Q: How does a binder grip a site that mixes greasy side chains, charges and a strand's hydrogen-bonding backbone? The target is small ribosomal subunit protein bS6 from Candidatus Gottesmanbacteria.

Target sequence: MRTYELMVVAKPDFPVDDEARRKSLVQDLVGEGVSVDTISVVGKKRLAYEIKKQTEGVYLLATLTGQSIKNAEIQKRANVNASVLRFLLIIKH

Starting minibinder, 74 residues: GKEEDEKLTQKILKEALEKVEEKFKKTEKDYVDLTHNFEVHGGEEYTVISNVPKKDTKQFLLTLETYLKVILSR

The predicted pose of the binder on its target:
């Protein structure tokens, strides 16, 4: 079992006040073998450049516990999710 | 005081981002996959994975900066 943190940069119109929507967004990225422990809304911030026609993104920070997250799988899941602009996965050793 | 703590936090952040940017530019991968000791909370080692293209380091660094600011505030 490992602990992770995941920063998700979502489209600015993502409904971050909806707890179920926040959880499903994170869970979809990390897969079934990972428990989503907490999700915080960090805030809306300007992007360094336009991504998927957005100039801003809303930042979420999740804490996770579970089995390993394969890089290729999270990359694929992020790519096909229209709400996700970028992610940053932190693996604590 | 408070001003000294904030200045120390900014120094730690700047040094961490500079070291990570250097590592990121040296990797041959098309995406971020690097291991770095940020020297936060006693020098824990972290592996960072992101979907930012190598050519566009600025957004990776902004996202990482946002994360590190949260960690340093804990």
């Amino acid at each position: 079992m490992r602990t992770y943190e995941l920063m998700v940069v979502a489209k600015p119109d993502f409904p971050v006040d909806d707890e179920a929507r926040r959880k499903s967004l994170v869970q979809d990225l990390v897969g079934e073998g990972v428990s989503v422990d907490t999700i915080s809304v960090v805030g809306k911030k300007r992007l360094a450049y336009e991504i998927k026609k957005q100039t801003e993104g809303v930042y979420l920070l999740a804490t996770l516990t579970g089995q390993s997250i394969k890089n290729a799988e999270i990359q694929k899941r992020a790519n096909v999710n229209a709400s996700v602009l970028r992610f940053l996965l932190i693996i604590k050793h | 005081g408070k001003e000294e703590d904030e200045k120390l936090t900014q120094k730690i952040l700047k040094e961490a981002l500079e070291k990570v940017e250097e590592k990121f530019k040296k990797t041959e991968k098309d995406y971020v996959d690097l291991t770095h000791n940020f020297e936060v909370h006693g020098g824990e080692e972290y592996t960072v994975i992101s979907n930012v293209p190598k050519k566009d380091t600025k957004q990776f660094l902004l996202t990482l900066e946002t994360y590190l600011k949260v960690i340093l505030s804990r």

A: It must cover nonpolar surface while giving buried polar groups partners. This one starts with its second strand paired to the target's sheet and its second helix lying across it. Every structure and binding effect here, however believable, is computed rather than measured.

Q: Binder Tyr31 hydrogen-bonds to target Asn71, and binder Leu64 rests on target Leu88. What does Y31N+L64T do to affinity?

A: It sharply reduces predicted affinity. No reliable pose emerges. Both side chains shrink and may lose packing, but neither can be blamed alone.

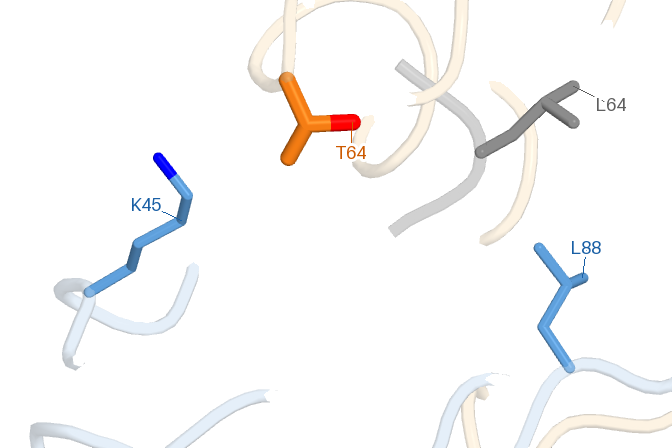
L64T overlaid on the earlier pose near target Lys45 and Leu88, with the old side chain gray, the new orange and target residues blue. These views use one predicted model apiece and draw its polar contacts as dashes; some don't hold up in repeat predictions, and the text doesn't count them.

Q: Binder Glu45 pairs backbones with target His93, and binder Val52 touches target Arg86. Is E45K+V52A a poorer binder?

A: Yes, far poorer in prediction. Without a trustworthy pose, the charge reversal and the smaller side chain both remain suspects.

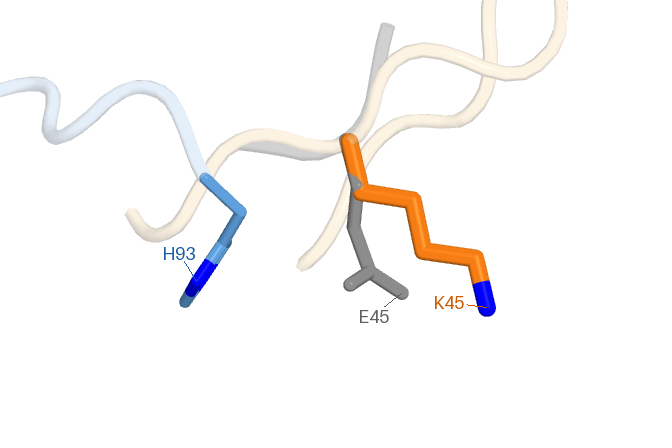
E45K beside target His93.

Q: On the helix, Leu62 touches target Ala48, and Thr63 meets target Met7, Tyr59 and Leu88. Is L62Q+T63I an upgrade or a downgrade?

A: A predicted upgrade, and it becomes the working design. Gln62 hydrogen-bonds to the target backbone at Arg46 and Ala48, while Ile63 lies against target Val9, Tyr59, Arg86 and Leu88. Either the polar bonds or the greasier packing could be responsible.

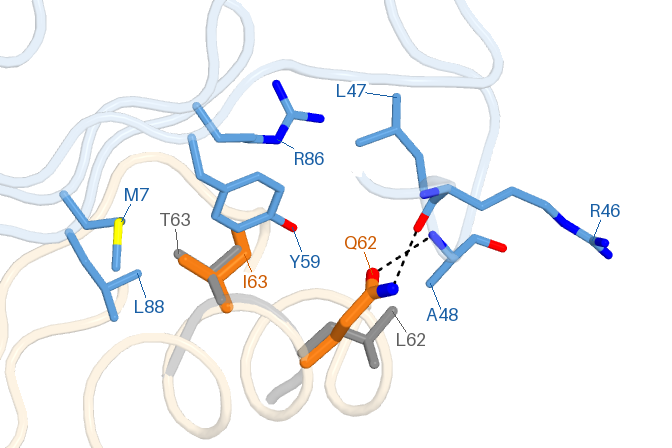
L62Q+T63I among target Met7, Arg46, Ala48, Tyr59, Arg86 and Leu88.

Q: Say we put L64F into the binder, where leucine touches target Leu88. Gain, loss or no real change?

A: No real change is expected, so leucine stays. Phenylalanine meets the same partner, and its bulk apparently adds nothing.

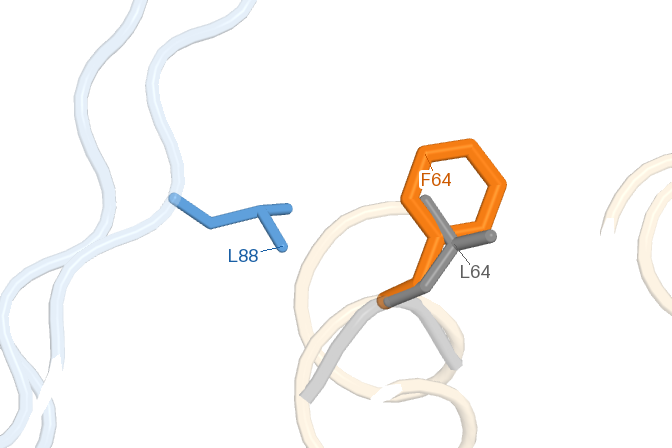
L64F beside target Leu88.

Q: The strand's Ser50 hydrogen-bonds with target Gln75 and Phe87 and touches target Leu88. Does S50A outperform the working design?

A: Yes, by a wide predicted margin, and it is kept. Ala50 only grazes target Asn71, but binder Asp56 gains a hydrogen bond to target Tyr49 and a salt bridge to target Arg86. Losing the hydroxyl may let the interface settle better elsewhere.

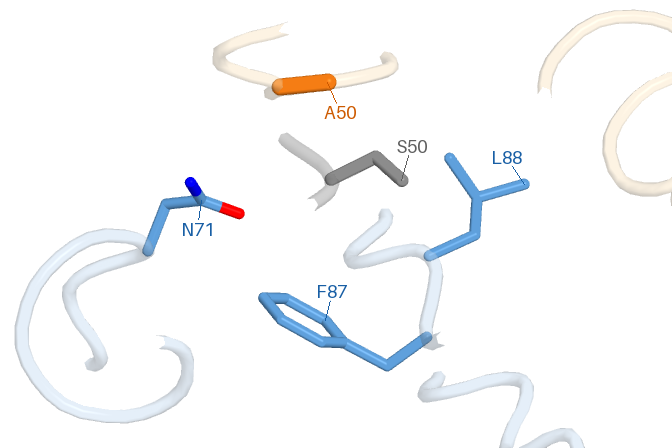
S50A near target Asn71, Phe87 and Leu88.

Q: The helix's Phe60 leans on target Leu88. Would F60K disrupt binding?

A: Yes, modelled binding is badly disrupted. Lysine hardly reaches target Leu88, and binder Tyr67 loses that contact too. A charge probably suits this nonpolar patch poorly.

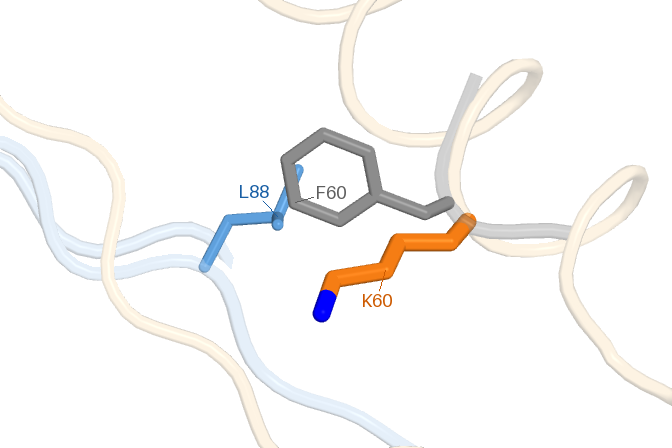
F60K beside target Leu88.

Q: Binder Gln59 lies against target Leu47, Ala48, Tyr49 and Ile51, hydrogen-bonding to that loop's backbone. What does Q59L do to affinity?

A: It leaves predicted affinity about the same, and glutamine stays. Leucine gives up the hydrogen bond but keeps most loop contacts and reaches target Arg86, perhaps an even trade.

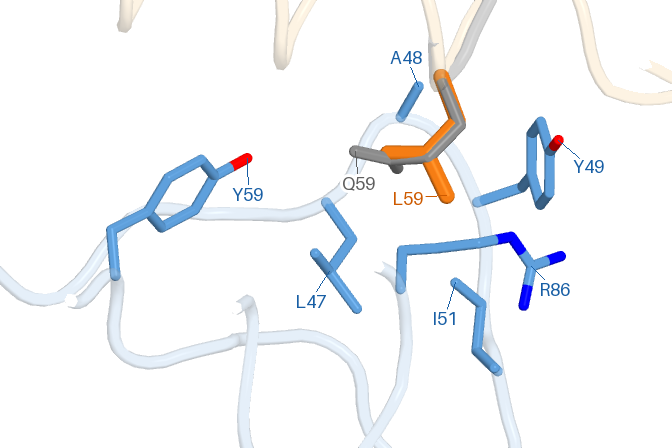
Q59L among target Leu47, Ala48, Tyr49, Ile51 and Arg86.

Q: Binder Ala50 grazes target Asn71, and binder Thr66 touches target Lys45 and Tyr59. Is the A50S+T66V mutant a poorer binder?

A: Yes, much poorer as computed. Val66 adds target Met7, while Ser50 regains its old bonds and binder Asp56 loses its salt bridge. The earlier S50A result makes serine the likelier cause.

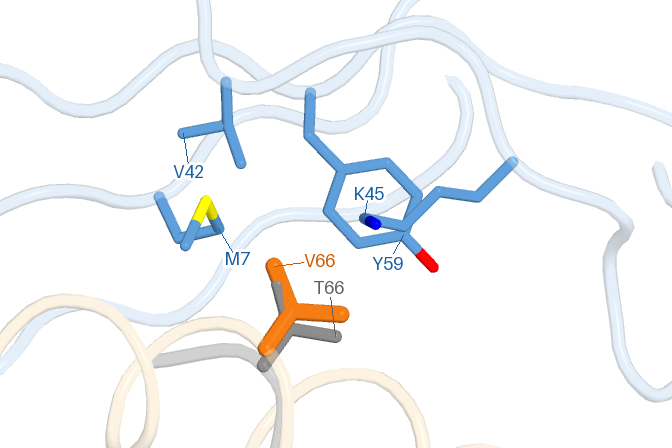
T66V among target Met7, Val42, Lys45 and Tyr59.

Q: In the binder's loops, Lys55 brushes target Tyr49, and Arg74 forms a salt bridge with target Glu5 near target Lys92. Is K55Q+R74F an upgrade or a downgrade?

A: A steep predicted downgrade, with no dependable pose. An aromatic ring may fit badly between charges, though the mutations are not separated.

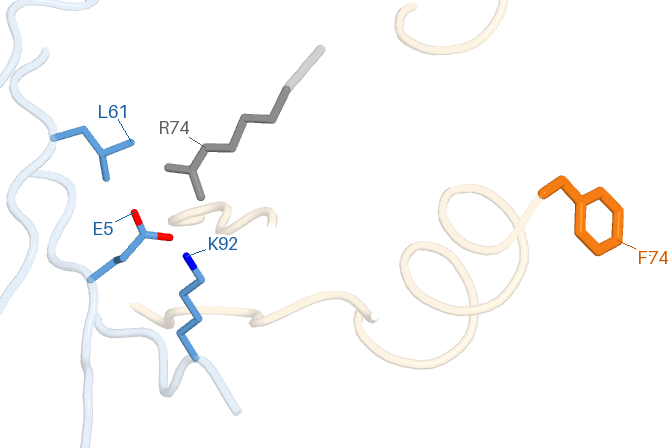
R74F overlaid on the earlier pose near target Glu5, Leu61 and Lys92.

Q: Binder Ile63 now contacts target Met7, Val9, Tyr59, Arg86 and Leu88. With I63Y, is there gain, loss or no real change?

A: A large predicted loss. No pose is convincing, but tyrosine is plausibly too big for a space that accepts threonine and isoleucine.

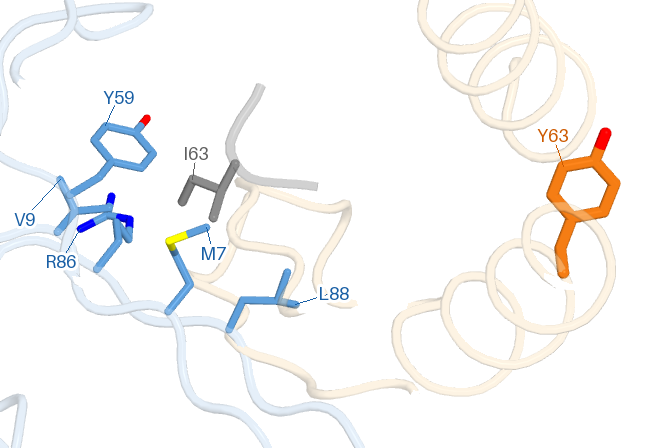
I63Y overlaid on the earlier pose among target Met7, Val9, Tyr59, Arg86 and Leu88.

Q: Binder Glu45 rests against target His93 and pairs with its backbone. Does E45H outperform the working design?

A: No, it is predicted to underperform severely. Histidine keeps both contacts, but the pose shifts and binder Tyr67 leaves target Leu88. The local contacts don't explain the loss, though the negative charge may matter.

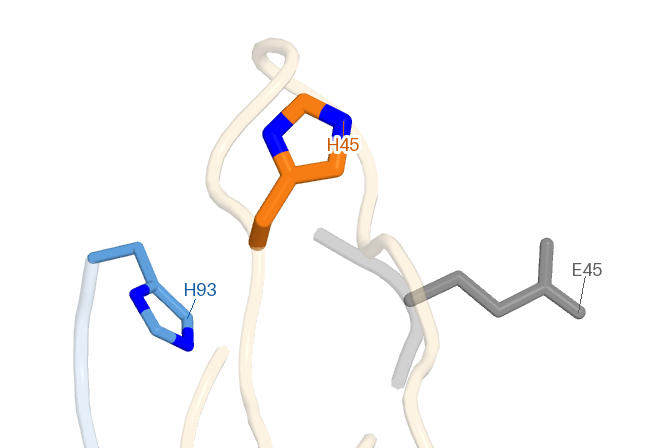
E45H beside target His93, with the old binder overlaid on the new pose.

Q: Binder Thr66 still touches target Lys45 and Tyr59. Would T66V alone disrupt binding?

A: No, it enhances predicted binding and joins the working design. Valine keeps both partners and adds target Met7, which probably favors a methyl over a hydroxyl. This also points to serine as the problem in A50S+T66V.

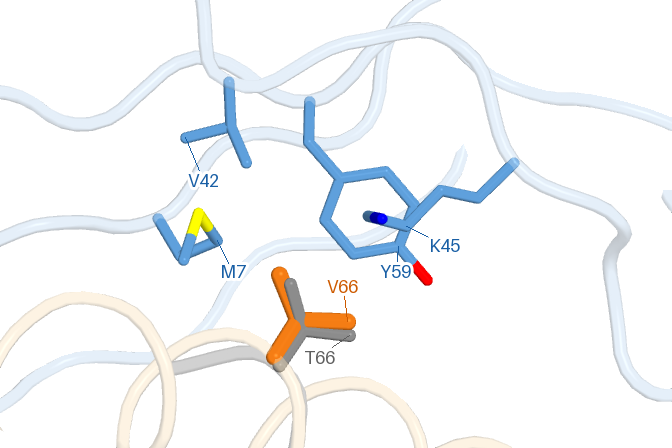
T66V near target Met7, Val42, Lys45 and Tyr59.

Q: On the strand, Tyr46 touches target Ile90 and Lys92, and Val48 touches target Leu88 and Ile90. What does Y46Q+V48I do to affinity?

A: Computed affinity hardly moves, so neither is kept. Gln46 retains both partners and Ile48 retains target Ile90, which may be packing enough.

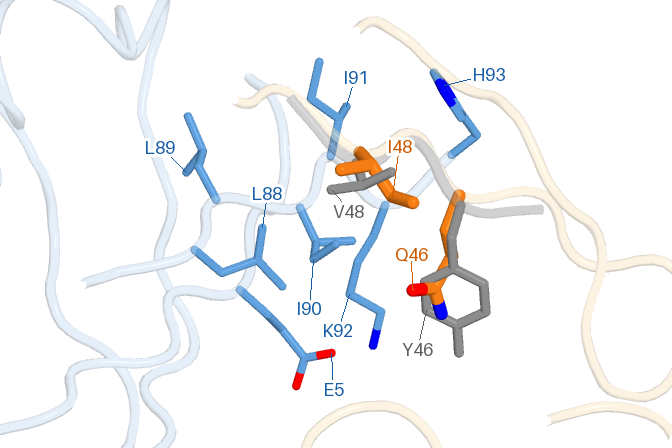
Y46Q+V48I along target Leu88 to His93, with target Glu5 nearby.

Q: Binder Thr47 pairs backbones with target Ile91 and hydrogen-bonds to target His93. Binder Lys55 now bonds through its backbone to target Tyr49. Is T47I+K55I a poorer binder?

A: Yes, poorer in prediction. The strand pairing survives, but the other two hydrogen bonds disappear, and either loss could matter.

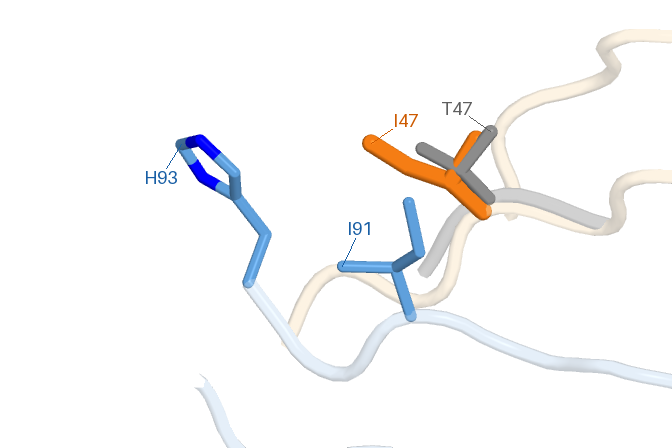
T47I beside target Ile91 and His93.

Q: The helix's Val70 sits on target Val42 and Leu61. Is V70A an upgrade or a downgrade?

A: Neither; the prediction is a sideways move, and valine stays. Alanine merely skims target Leu61, suggesting that this packing contributes little.

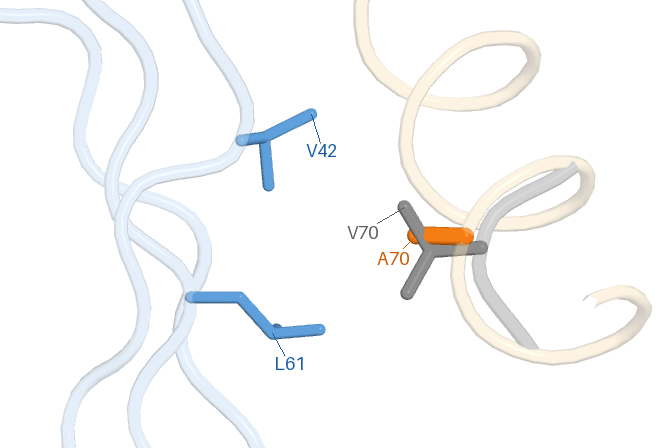
V70A near target Val42 and Leu61.

Q: Say we make R74K, where arginine pairs with target Glu5 close to target Lys92. Gain, loss or no real change?

A: No real change in modelled binding, so arginine stays. Lysine finds no lasting partner. Perhaps repulsion from target Lys92 offsets the value of arginine's salt bridge.

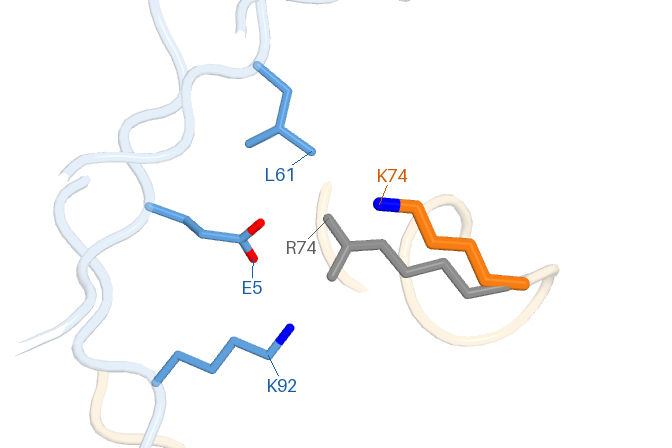
R74K near target Glu5, Leu61 and Lys92.

Q: Binder Lys55 has that backbone bond to target Tyr49. Does K55R outperform the working design?

A: No, predicted performance is on par, and lysine stays. Arginine only brushes the tyrosine, so the bond seems dispensable.

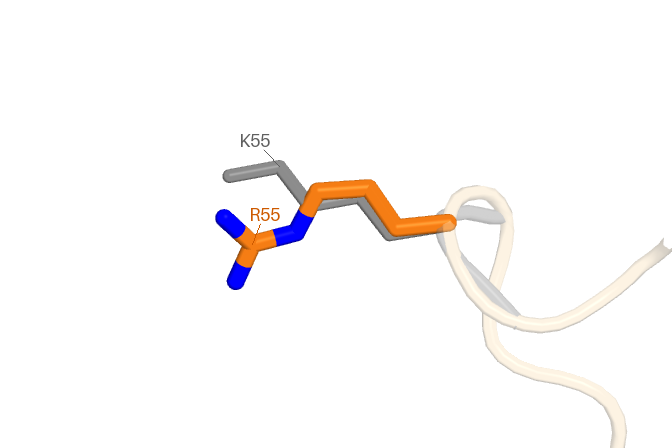
K55R, with no target residue close enough to draw.

Q: Which design comes out best overall?

A: The one carrying S50A+L62Q+T63I+T66V. It has a confidently modelled interface and is predicted to bind far better than the start.

Its sequence: GKEEDEKLTQKILKEALEKVEEKFKKTEKDYVDLTHNFEVHGGEEYTVIANVPKKDTKQFLQILEVYLKVILSR

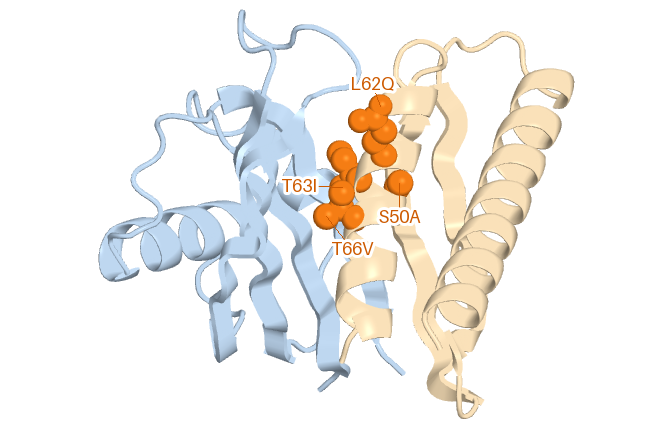
The whole final complex, with the target pale blue, the binder pale orange and the changed side chains as orange spheres.

Q: What does this target want from a binder?

A: The predictions favor a strand whose positions 45, 47 and 49 pair with the backbone of target His93, Ile91 and Leu89, with glutamate at 45 and alanine rather than serine at 50. Alongside it, they favor nonpolar helix residues, Phe60, Ile63 and Val66, over the target's Met7, Tyr59 and Leu88 patch. Binder Asp56 and Gln62 supply polar side chains by the target loop, although Gln62 and Ile63 show their benefit only as a pair.

Binder positions 46, 48, 55, 59, 64, 70 and 74 each tolerate some change. The predictions warn most clearly against histidine at 45, serine at 50, lysine at 60 and a ring as large as tyrosine at 63.